# Side-chain changes in a minibinder against a 2'-5' RNA ligase

The starting design was a 63-residue minibinder that laid one strand between strands of its target, a 2'-5' RNA ligase from the FCB group, and rested two helices against it.

Target sequence: MLRTRGFSSPLLRSGGKPHLTLAIWEDLDPDLILDDLRDFAKTHRAFPVTFSTVATFGRESGTVFLGPVFTPSLLIVHEQLYRIFGAVKDLSAGLYRPGSWVPHCSLTIGLPPESMPDAILACLELVELPIRGWISEIGLLTFEEDSVHSVRSYRLEEAED

Starting design: EEYVIDDLDDYREFEAILGRKPKIKVSYIRFHPEPEVEEDSAEYFYNLKQRILDILNEARRRR

Binder residues 24–34 formed backbone hydrogen bonds with target segments 18–25 and 132–143. The binder's first helix lay against target L95, Y96 and F143, and its second along target residues 118–127. Effects on binding were inferred from computed complexes and assessments of their interfaces, not measured.

## 1. L56F

L56F, in the second helix, underperformed the starting design in silico. Phenylalanine kept target D118 and A119 but traded L111 for S115, while binder Y3 lost its hydrogen bond to that serine. The ring may have crowded this corner, and leucine was retained.

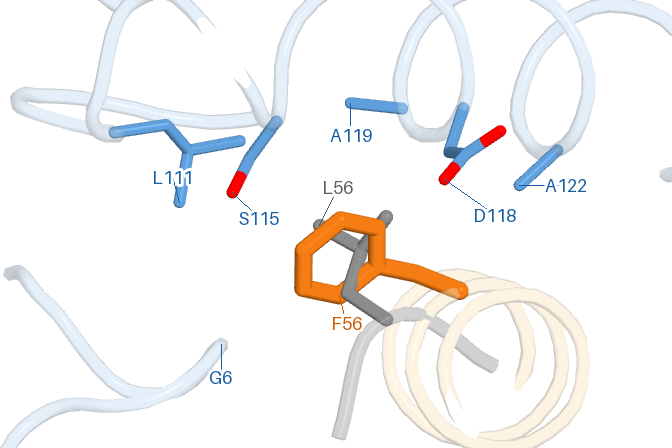
L56F beside target L111, S115, D118 and A119, with the old side chain gray, the new one orange and target residues blue. Only one of the repeated predictions is pictured each time, with dashes for its possible hydrogen bonds; the text goes by what most predictions agree on, which may be fewer bonds.

## 2. K25R

K25R, just before the strand, left predicted affinity about the same. Arginine preserved the positive charge and the bonds to the backbone of target W25 and L28. An added hydrogen bond to target T142 brought no evident benefit, so lysine stayed.

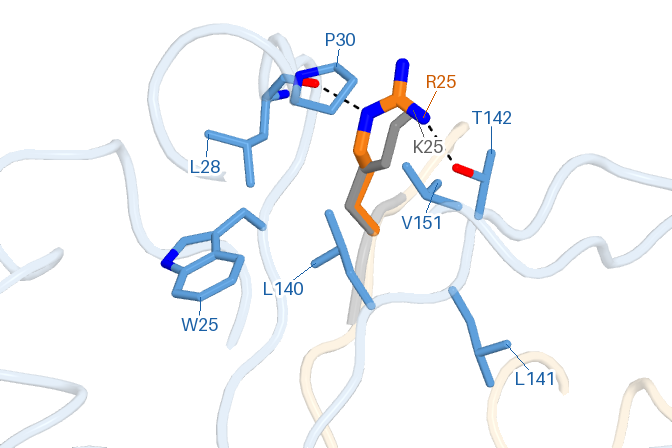
K25R near target W25, L28, P30 and T142.

## 3. D7E and R30L

Pairing D7E in a loop with R30L in the strand matched the running best in the prediction. Binder E7 additionally reached target F7. Binder L30 gave up a salt bridge with target E137 but kept the backbone bond to it, which may have mattered more. Neither change was adopted.

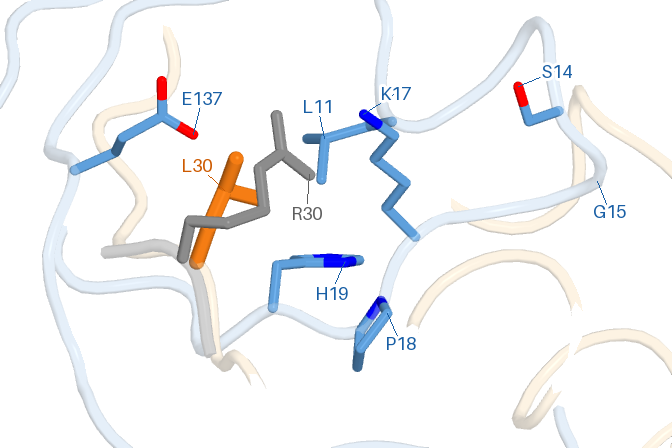
R30L near target L11, S14, K17 and E137.

## 4. K23R and L48S

With K23R in a loop and L48S in the second helix, predicted affinity was lower, and both were discarded. Binder position 23 moved from target E144 to E145. Binder L48 had rested on target L126 and V127, whereas the small, polar serine only grazed L126. Lost hydrophobic contact is a plausible cause, although neither change was tested alone.

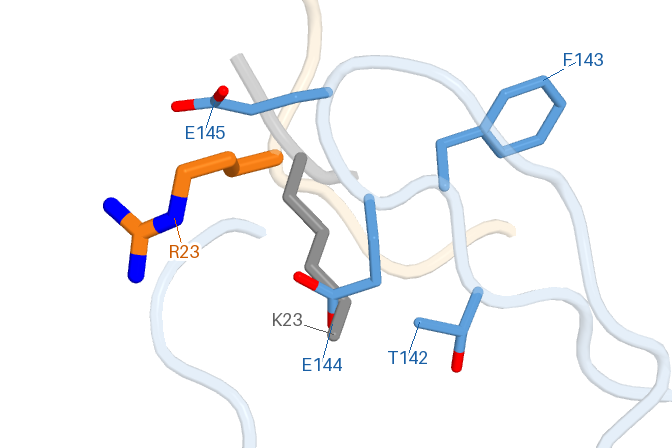
K23R beside target F143, E144 and E145.

## 5. Y28W

The strand change Y28W performed about as well as the running best in silico. The larger ring extended to target E137, I138 and S153, but binder D10 lost its hydrogen bond to target T21. Gains and losses may have cancelled, and tyrosine remained.

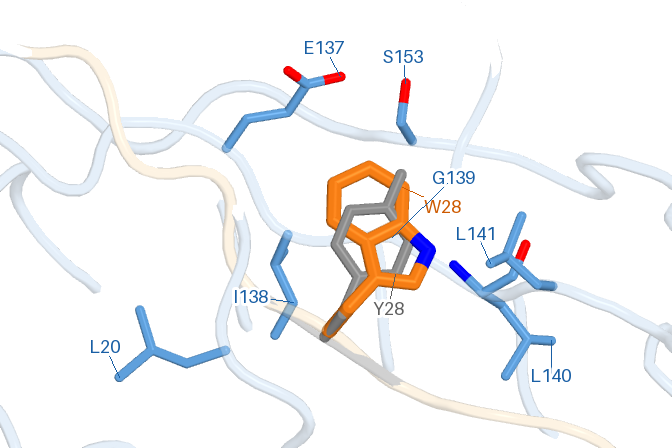
Y28W among target E137, G139, L141 and S153.

## 6. S27V and Y28F

Together, S27V and Y28F in the strand made little difference to predicted affinity. Valine exchanged a hydrogen bond to target A23 for nonpolar contact with L22, L81 and I138, with backbone pairing intact. Phenylalanine reproduced the tyrosine's contacts, suggesting that the hydroxyl contributed little here. The starting design remained the running best.

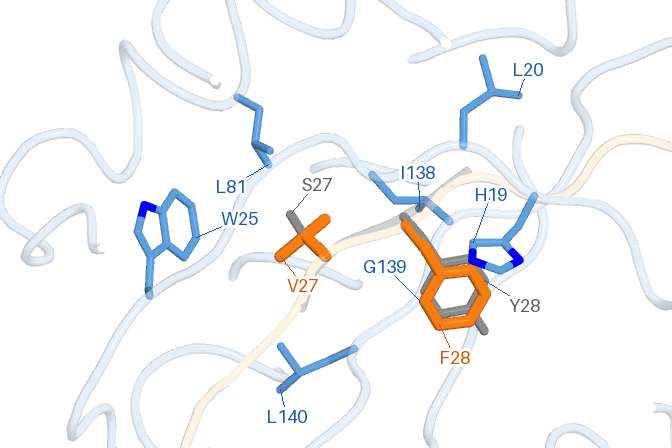
S27V and Y28F with target H19, W25, L81 and I138.

## 7. S27V and P33I

The strand changes S27V and P33I came out ahead in the prediction and were carried forward. Valine again reached target L81 and I138, and isoleucine settled against target I131, which proline had only brushed. Replacing proline also restores a backbone NH and generally suits a strand. The level result in trial 6 points toward P33I or the combination, but P33I was not isolated.

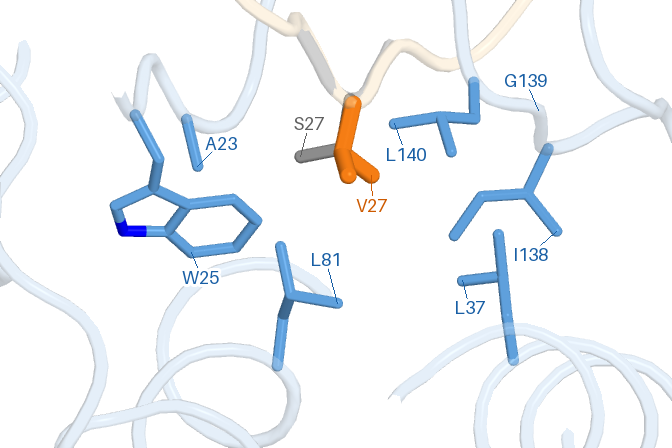
S27V near target W25, L81 and I138.

## 8. K49Y and L56F

K49Y with L56F, both in the second helix, gave far lower predicted affinity than the running best. Where lysine had made scant contact, tyrosine pressed against target P10, L11 and L107 and bonded to the S106 backbone. Phenylalanine again lost target L111, and the binder shifted. The two rings may have been too bulky for the existing fit, and both were dropped.

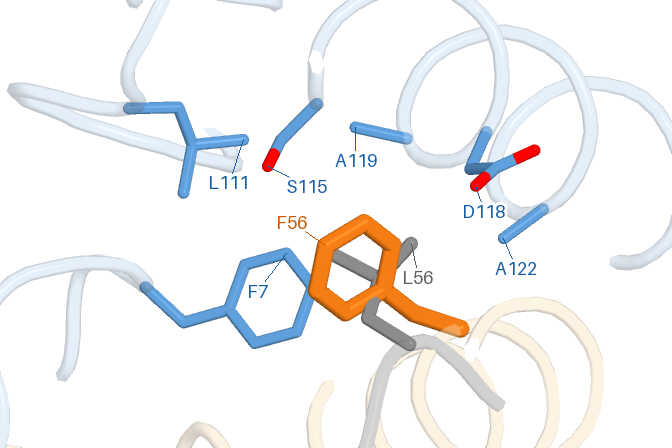
L56F with target F7, L111, S115 and D118.

## 9. R20N and V27L

R20N in a loop and V27L in the strand finished level with the running best in silico and were not kept. Asparagine forfeited the salt bridge to target E26, while leucine reached further, to target L37 and F85. The effects may have offset each other, or both may have been small.

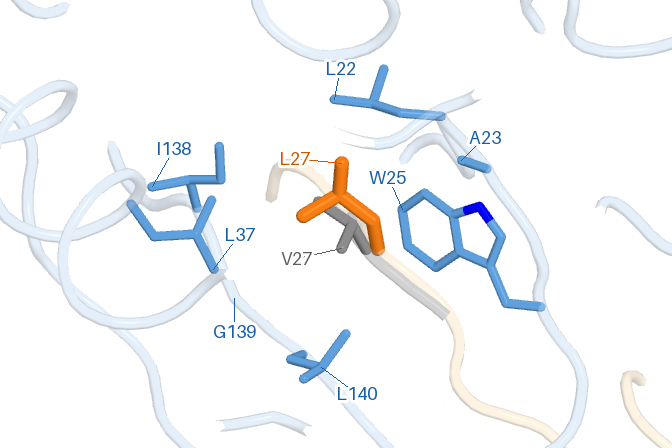
V27L among target L22, W25, L37 and I138.

## 10. V27A

Predicted affinity was essentially unchanged by V27A. Alanine lost target L81 and I138 but still touched W25 and paired with the backbone of L22 and A23. In this pose, side-chain size at binder position 27 seemed to matter little. Valine stayed.

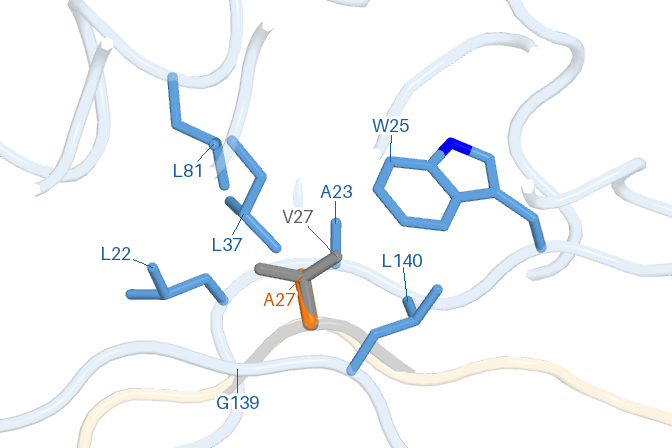
V27A near target L22, A23, W25 and L81.

## 11. K23D and V26I

Combining K23D in the loop with V26I in the strand produced a tie in the prediction. Aspartate put a negative charge beside target E144, which is normally unfavorable, while isoleucine added side-chain contact with target L141. Any opposing effects could not be separated, and the running best stood.

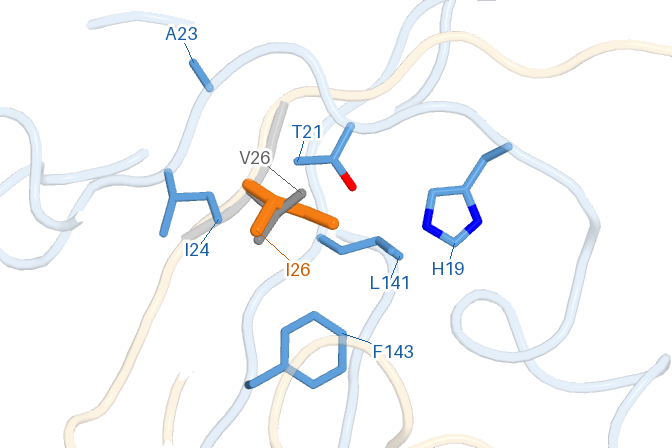
V26I with target T21, I24, L141 and F143.

## 12. R12E and Y28W

R12E in the first helix, together with Y28W, came out behind in the prediction. The charge reversal removed a salt bridge to target D146. The binder also moved, so that its residue 28 paired with target L141 instead of G139. Tryptophan had been tolerated in trial 5, which casts suspicion on R12E, though the background differed. Neither change was retained.

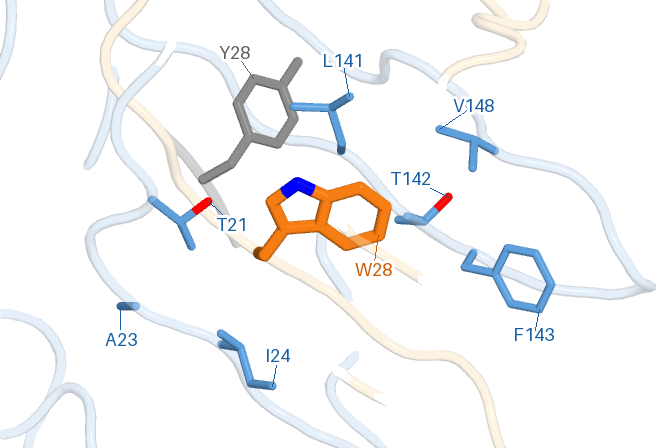
Y28W near target I24, L141, F143 and V148, with the old binder laid onto the new pose.

## 13. K23L and F45V

K23L in the loop and F45V in the second helix underperformed in silico and were set aside. Leucine still touched target E144, though without a complementary charge. Valine kept target P18 but lost L66 and L107, which the ring had covered. Poorer filling of this hydrophobic patch may have contributed.

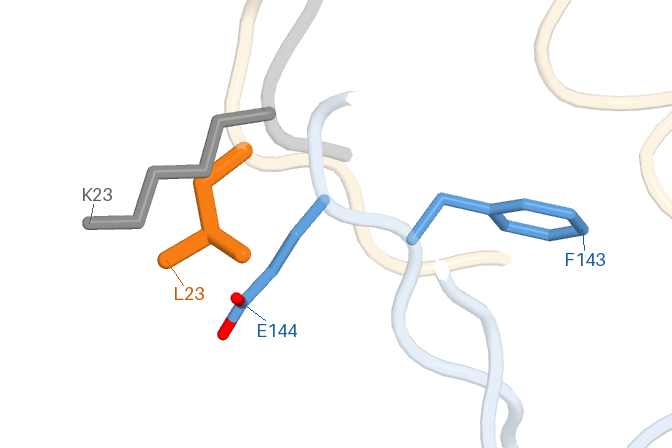
K23L beside target F143 and E144.

## 14. P35F and F45L

With P35F at the strand's end and F45L in the second helix, predicted affinity was higher, and the pair entered the running best. Proline had made no lasting contact, whereas phenylalanine nestled among target P18, F51, L66 and I131. Binder L45 kept target P18 and relinquished L66 and L107.

The pose shifted as well: binder F31 now paired with target L20, originally the partner of binder I29, indicating a two-residue slide of the strand. The new ring may have filled space freed by the smaller residue 45, but neither change can be credited alone.

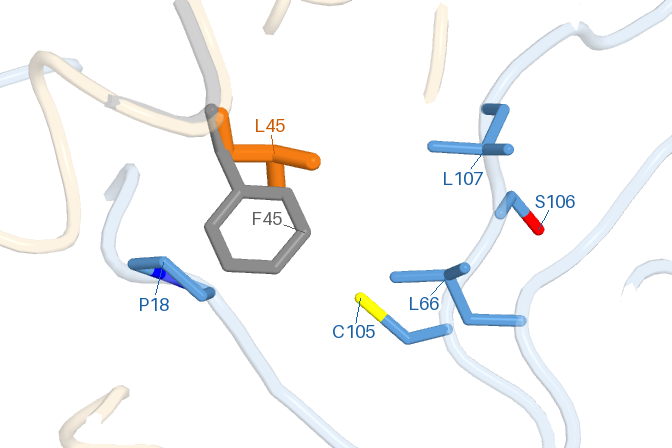
F45L near target P18, L66, C105 and L107.

## 15. F31L

F31L, in the strand, outperformed the running best in silico and was kept. Leucine preserved the backbone bond to target L20 and contact with L22, I135 and I138, while giving up F47 and V77. These losses do not explain the gain; perhaps the smaller side chain fitted more easily.

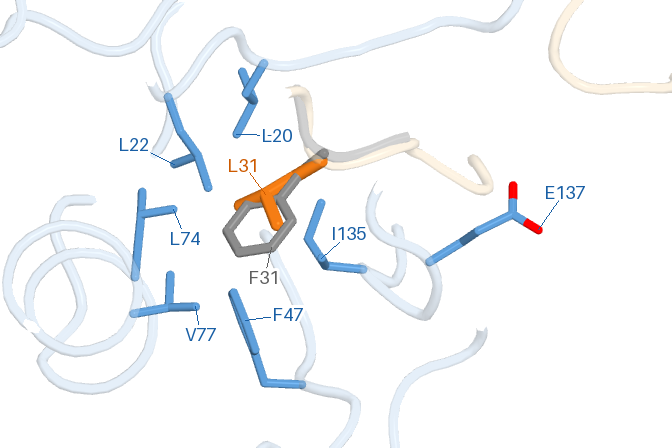
F31L among target L20, L22, F47, V77 and I135.

## 16. L18F and A42V

L18F in the first helix and A42V in the second lowered predicted affinity and were not adopted. Phenylalanine left target L95 for I24 and S92, and valine met target K17. Binder L8 and Y11 lost contact with target F143 and L141, respectively, so the added bulk may have unsettled the first helix.

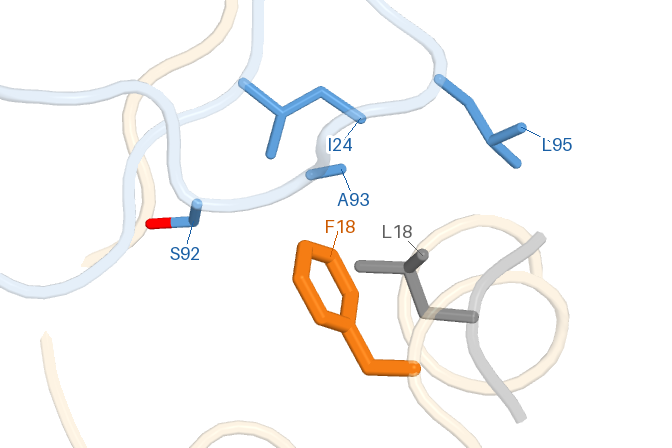
L18F with target I24, S92, A93 and L95.

## The final design and what the predictions favor

The overall best was the design from trial 15, carrying S27V, F31L, P33I, P35F and F45L. It came out far ahead of the start in the prediction, with a confidently modelled interface.

Final design: EEYVIDDLDDYREFEAILGRKPKIKVVYIRLHIEFEVEEDSAEYLYNLKQRILDILNEARRRR

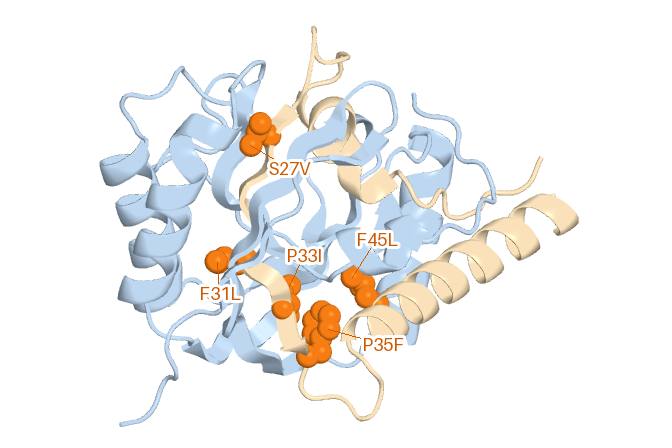
The whole final complex, with the target pale blue, the binder pale orange and side chains that differ from the start as orange spheres.

The predictions favor a binder strand that pairs its backbone with the target along both edges and presents alternating hydrophobic side chains. In the final pose, binder V27 and I29 lay against target W25 and L140, binder L31 and I33 against target I135, and binder F35 against target F51 and L66. Leucine was preferred to phenylalanine at position 31, while the replacements for prolines 33 and 35 were each tested only with a partner change. The tolerance at position 27 was seen before the strand slid and may not persist.

On the second helix, the models favor aliphatic residues at 48, 52, 55 and 56, facing the target surface around A119, C123 and L126. Leucine at 45 was favored alongside binder F35. Binder R12 and R20 supplied salt bridges to target D146 and E26, although both bridges were lost in some variants without a net predicted cost.

The predictions argue against phenylalanine at binder position 56. On the weaker evidence of paired changes, they also disfavor serine at 48, valine at 45, a negative charge at 12, and added bulk at 18, 42 or 49.